Minibinder design against a bacterial DUF2190 domain-containing protein

Target sequence: MAGSAMTFTEVTYGTIKKIKAAWVSDDATGAVSGTTANYYDGRLIGAVTVPDGSAAPTDNYDIAVNDSDGVDVALGALADRDTMNTEYRAEASMAGVANSKLTIAVTNAGNSKKGALYLYIR

Starting binder sequence: FEGMSNDEIILFMMGNMEEAEANGKPIKELFEILEAVFTASPKEKIRLAREHLELYERMKKEDNQ

Backbone model:
């Protein structure tokens, strides 16, 4: 996977865990994926998708947040993202996580593009 | 704001972002303030919460004009 990368950063603020996934899509497939090092238990209370200001993904790029059973715990709420906007998805649109690492998969993002996914788990 | 826990401040800001987006407003600036809270001192988190509310209220006022 030439040129692709995903870097995870985690911060806890009160009872809320923020997981930032900074990604760079592959230079040929328009995709990138990565798996968290940690296991999580909780509810997804929010998610923010941020296209890069310089290397923005193609419009309608897709993000999935898969648990260890292969279930997208975002329930499809992060599909078809707008390359021009930072977007928010609320807890009601998403599921919980039970003792699972998370595999973030970005597709249809265009080649060598960048963005970030922020997940908030409580 | 001074009596709010860290959790309460984050949840307040998330609620503002949810409502703004539901009303078709761009949320990038609201999100940027939320992100600043995660690294802020106790005094700064109160200032950031006020900044966030003021921006949110301004966006609502502009929509009514």
């Amino acid at each position: 996977m030439a040129g692709s990368a995903m870097t995870f950063t985690e911060v806890t603020y009160g009872t809320i865990k923020k997981i930032k996934a900074a990604w760079v899509s592959d230079d040929a497939t328009g995709a990138v994926s990565g798996t968290t090092a940690n296991y999580y238990d909780g509810r997804l209370i929010g998610a923010v998708t941020v296209p890069d200001g310089s290397a923005a993904p193609t419009d309608n790029y897709d993000i999935a947040v898969n648990d260890s059973d292969g279930v997208d715990v975002a329930l499809g709420a992060l599909a078809d993202r707008d390359t021009m906007n930072t977007e928010y998805r609320a807890e009601a649109s998403m599921a919980g996580v039970a003792n699972s690492k998370l595999t973030i998969a970005v597709t249809n993002a265009g080649n060598s593009k960048k963005g970030a996914l922020y997940l908030y788990i409580r | 704001f001074e009596g709010m826990s860290n959790d309460e401040i984050i949840l307040f800001m998330m609620g503002n972002m949810e409502e703004a987006e539901a009303n078709g407003k761009p949320i990038k600036e609201l999100f940027e303030i939320l992100e600043a809270v995660f690294t802020a001192s106790p005094k700064e988190k109160i200032r950031l919460a006020r900044e966030h509310l003021e921006l949110y209220e301004r966006m609502k006022k502009e929509d009514n004009q």

All structures and binding effects here were computed, and none has been tested by experiment.

The first variant, M4L with F31H, was predicted to bind about as well as the starting design, which remained the baseline. Binder position 4, in a loop, had no lasting target contact either way. Phe31, in helix 2, lay against the target's Val48, Val50, Thr86 and Tyr118. Histidine kept Val48 and Tyr118 and added a hydrogen bond to Tyr120, perhaps offsetting the lost packing.

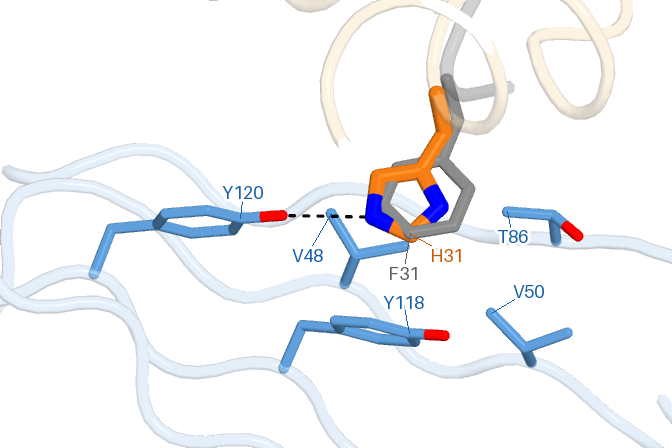
F31H beside target Val48, Val50, Thr86, Tyr118 and Tyr120, with the old side chain gray, the new one orange and target residues blue. Each close-up shows one of several predicted models, with close polar atoms joined by dashes; the text counts only contacts that most of the models share.

N6L with L34V was predicted to weaken binding. In helix 1, leucine still touched target Tyr13 but could not make Asn6's hydrogen bond to it. Binder position 34 only grazed target Tyr120 before and after. Binder Ile10 also lost target Tyr13, and binder Met14 lost target Ile45, suggesting that helix 1 sat less snugly.

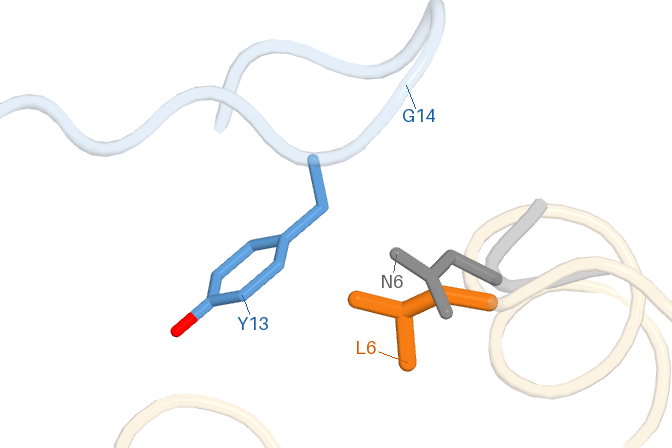
N6L beside target Tyr13 and Gly14.

The calculation strongly disfavored N6S with F31M, and produced no reliable complex. Serine is shorter than Asn6, which had reached target Tyr13, and methionine put a flexible chain where Phe31's flat ring had covered a largely hydrophobic patch. Either swap could have been responsible.

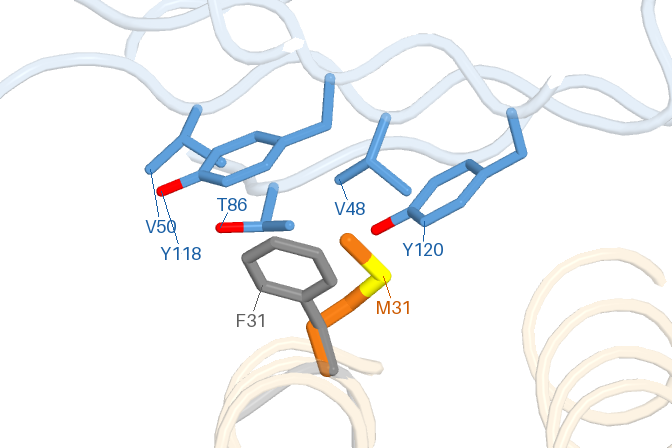
F31M overlaid on the baseline pose, near target Val48, Val50, Thr86, Tyr118 and Tyr120.

Combining D7H and I27R was predicted to make binding much worse, with the binder's placement uncertain. In helix 1, Asp7 had hydrogen-bonded to target Thr15 and its backbone and formed a salt bridge with target Arg122. Histidine lacks that negative charge. In helix 2, arginine brought a long, charged chain to where Ile27 had rested against the target's Thr86, Glu87 and Tyr88.

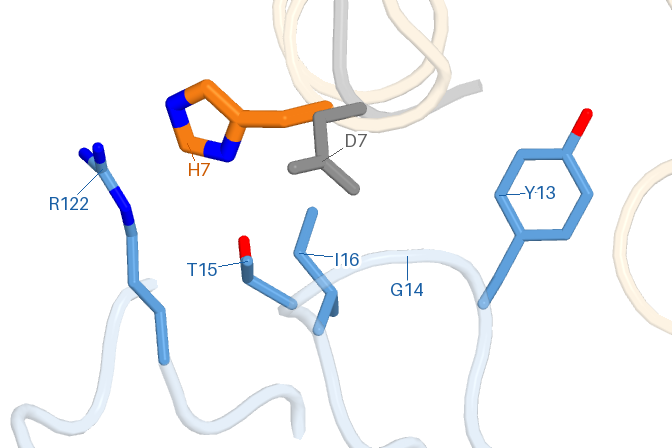
D7H beside target Gly14, Thr15 and Arg122.

D7S with F31E was also expected to be a far weaker binder, and the model could not dock it with confidence. Serine removed the charge facing target Arg122, while glutamate introduced one beside target Val48 and Val50. Burying a carboxylate against valines is usually costly, though the two effects could not be separated.

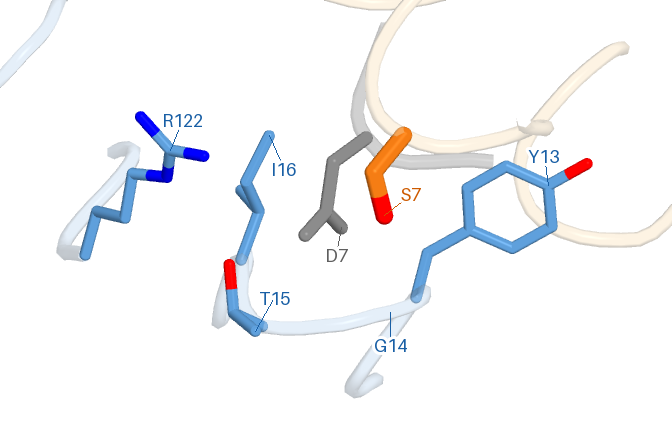
D7S overlaid on the baseline pose, near target Gly14, Thr15 and Arg122.

Swapping in M14L and T39D left predicted binding essentially unchanged, and neither was carried forward. In helix 1, leucine met the same target residues as Met14 (Ile45, Tyr88 and Tyr120), so this hydrophobic site appeared to accept either. Binder position 39, in a loop, made no consistent contact before or after. Elsewhere, binder Leu34 settled against target Tyr120 and binder Asn6 lost its hydrogen bond to target Tyr13.

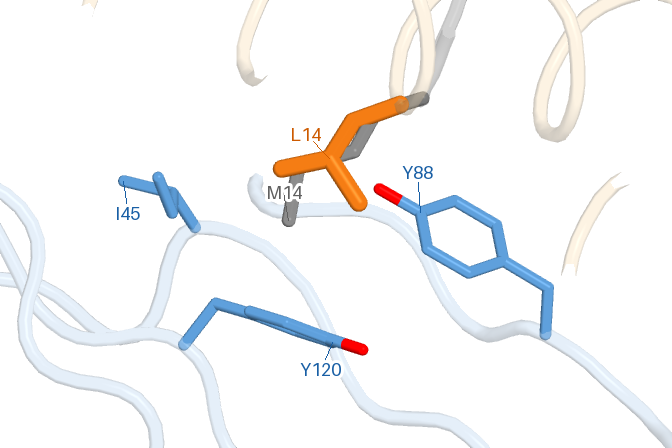
M14L beside target Ile45, Tyr88 and Tyr120.

I27F with L34H was predicted to bind worse. Both helix 2 residues gained contact: Phe27 added target Val48 to Ile27's partners, and His34 leaned on target Tyr120. However, binder Met17 lost target Tyr88, and binder Glu21 lost both its packing with target Glu87 and its hydrogen bond to the Tyr88 backbone. The rings may have fitted at the expense of helix 1.

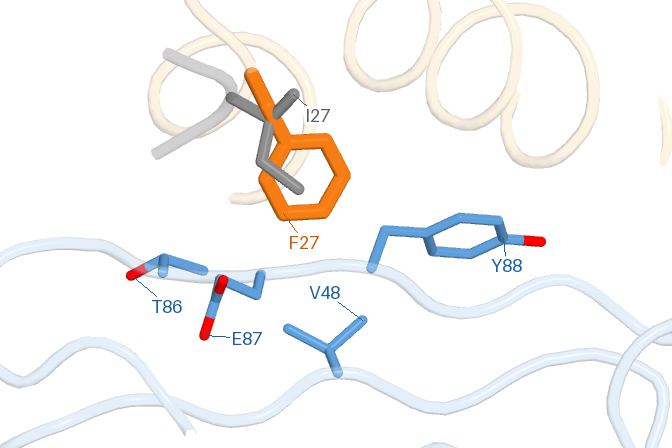
I27F beside target Val48, Thr86, Glu87 and Tyr88.

M14V with E18F was disfavored by the calculation, which gave no trustworthy binding geometry. Valine may have been too short to fill Met14's place among target Ile45, Tyr88 and Tyr120. One helical turn along, phenylalanine put a bulky ring where Glu18 had lain against target Tyr88 and Ala90.

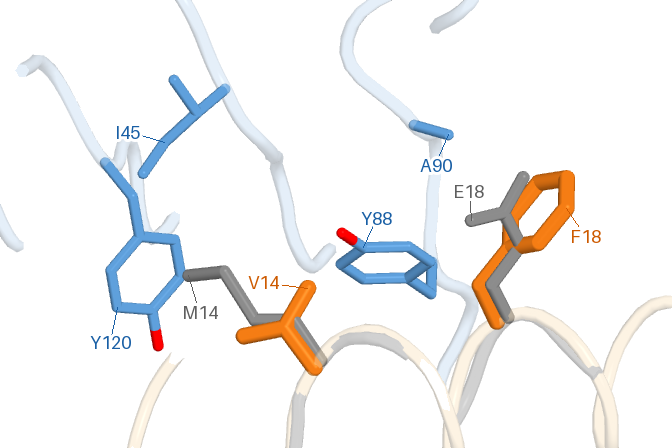
M14V and E18F overlaid on the baseline pose, near target Ile45, Tyr88, Ala90 and Tyr120.

For E18Q with F31W, the prediction was much weaker binding, with no dependable pose. Glutamine kept the shape of binder Glu18 but removed its charge. Tryptophan kept binder position 31 aromatic, but may have been too large for the space by target Val48 and Tyr118.

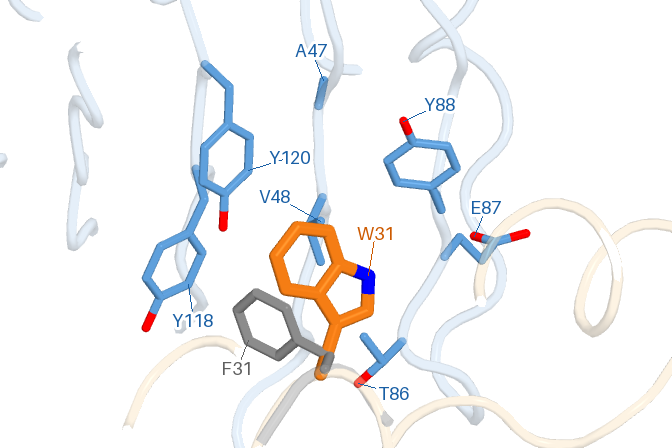
F31W overlaid on the baseline pose, near target Val48, Thr86, Tyr88, Tyr118 and Tyr120.

D7E with I27F was expected to be a weaker binder. The longer Glu7 kept the salt bridge to target Arg122 and a hydrogen bond to target Thr15, but lost the bond to that residue's backbone. Phe27 touched the same target residues as Ile27. Despite new contacts elsewhere, binder Met14 lost target Tyr88 and binder Glu21 moved off target Glu87. Both variants with Phe27 had thus loosened helix 1 around this strand.

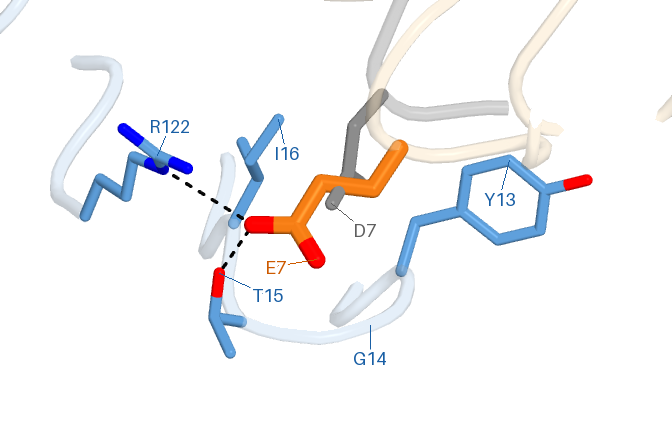
D7E beside target Gly14, Thr15, Ile16 and Arg122.

F38L with T39D was predicted to strengthen binding, and became the new baseline. At the end of helix 2, Phe38 had touched target Tyr13, Lys18 and Tyr120, whereas leucine kept only Tyr13. Asp39 now hydrogen-bonded to that tyrosine, binder Asn6 stopped doing so, and binder Ile10 gained target Tyr120. Since T39D had made no such bond alongside M14L, the smaller Leu38 may have let the aspartate approach.

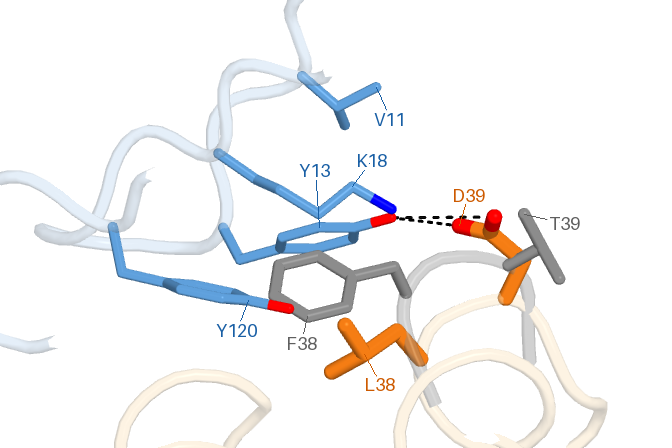
F38L and T39D beside target Val11, Tyr13, Lys18 and Tyr120.

I27V with L38V was predicted to bind worse than this baseline. Val27 kept target Thr86 and Glu87 but no longer reached Tyr88. Val38 still touched target Tyr13, yet binder Asp39's hydrogen bond to it disappeared, as did binder Ile10's contact with target Tyr120. The valines were probably too small to preserve the fit.

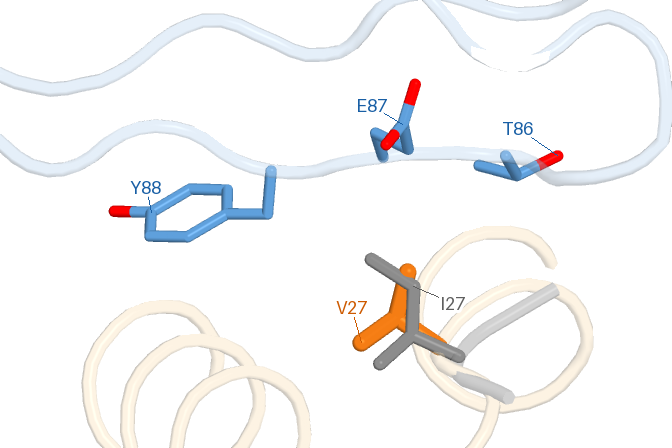
I27V beside target Thr86, Glu87 and Tyr88.

L11I with F31L was heavily disfavored, and its position on the target could not be modeled reliably. In helix 1, Leu11 had touched target Ile16, and isoleucine branches closer to the backbone, which suits a helix less well. Leucine kept binder position 31 hydrophobic but removed the ring beside target Tyr118, suggesting that shape mattered there too.

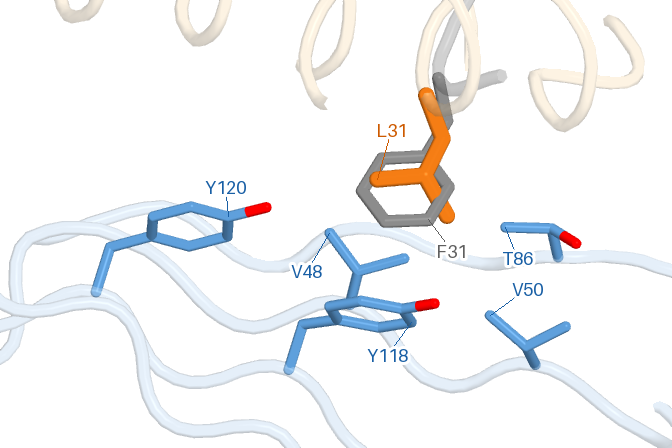
F31L beside target Val48, Val50, Thr86, Tyr118 and Tyr120.

Together, I10M and E18V were predicted to weaken binding sharply, leaving the pose unresolved. Binder Ile10 had nestled among target Tyr13, Ile16 and Tyr120, where flexible methionine may have fitted less firmly. Valine removed both the reach and the charge of binder Glu18. Every variant replacing Glu18 had fared worse, though always with a second swap.

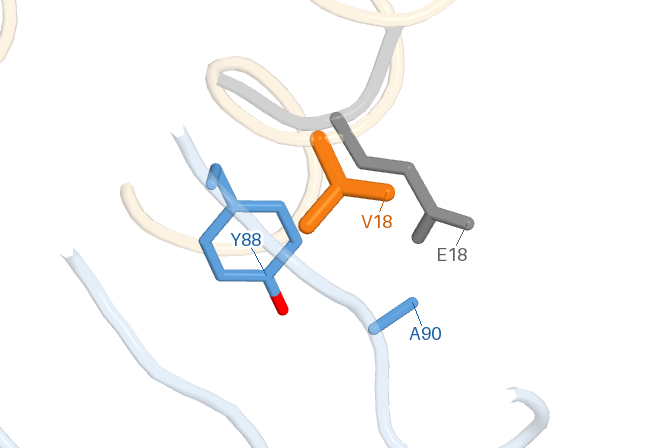
E18V overlaid on the baseline pose, near target Tyr88 and Ala90.

F1M with M4L was favored by the calculation and became the baseline. Neither position in the binder's N-terminal loop held a stable contact with the target, before or after, and binder Ile10 actually lost target Tyr120. The contacts did not explain the gain.

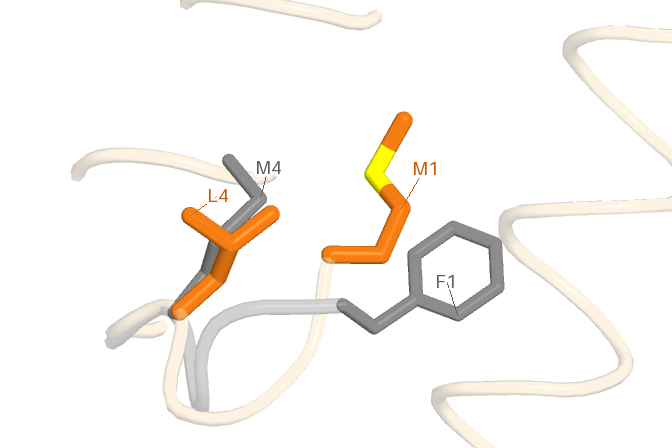
F1M and M4L, with no target residue close enough to be drawn.

P26N with K28T was expected to bind about as well as the baseline and was not kept. Binder Pro26, in the loop before helix 2, had no regular target partner, whereas asparagine hydrogen-bonded to target Asn85. Binder Thr28 replaced Lys28's packing against target Thr86 with a hydrogen bond, and binder Ile10 regained target Tyr120. The new bonds may have done little more than replace bonds to water.

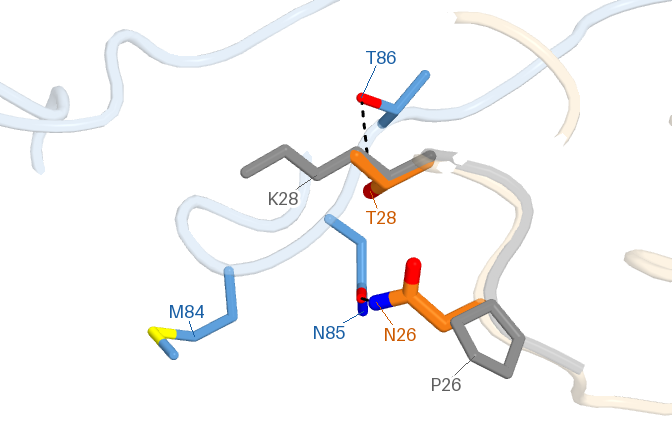
P26N and K28T beside target Met84, Asn85 and Thr86.

The best design overall carried F1M, M4L, F38L and T39D. It was predicted to bind far better than the starting design, with a confidently modeled interface.

Final binder sequence: MEGLSNDEIILFMMGNMEEAEANGKPIKELFEILEAVLDASPKEKIRLAREHLELYERMKKEDNQ

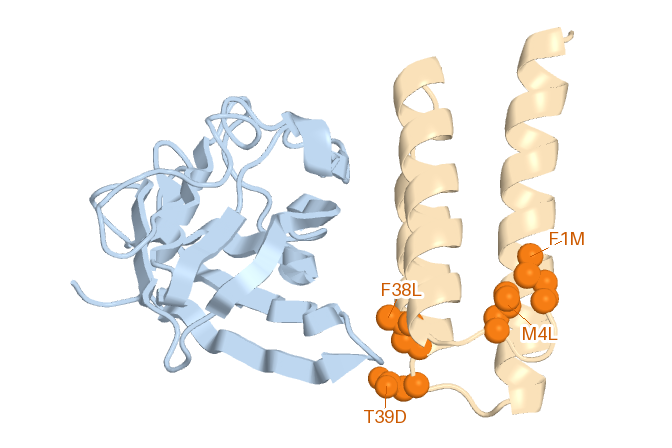
The final complex, with the target pale blue, the binder pale orange and side chains that differ from the start as orange spheres.

Because swaps came in pairs, the preferences at single positions are inferences. The predictions favored covering the target's strands with closely fitted hydrophobic side chains: binder Ile10 and Leu11 by target Ile16, methionine or leucine at binder position 14 by target Ile45, Tyr88 and Tyr120, and binder Ile27 by target Thr86 to Tyr88. The patch of target Val48, Val50 and Tyr118 appeared to want a modest ring at binder position 31, either phenylalanine or histidine. At target Tyr13, the favored pairing was binder Leu38 with a hydrogen-bonding Asp39.

The favored designs also kept acidic binder residues around this core. Asp7 bonded to target Thr15, although its salt bridge to Arg122 was absent from the final model. Glu18 lay against target Tyr88 and Ala90, while Glu21 and Glu35, never varied, paired with target Arg89 and Lys18, respectively. The calculations argued against replacing binder Asp7 or Glu18, shrinking positions 14, 27 or 38 to valine, putting phenylalanine or arginine at 27, and using tryptophan or a non-aromatic side chain at 31.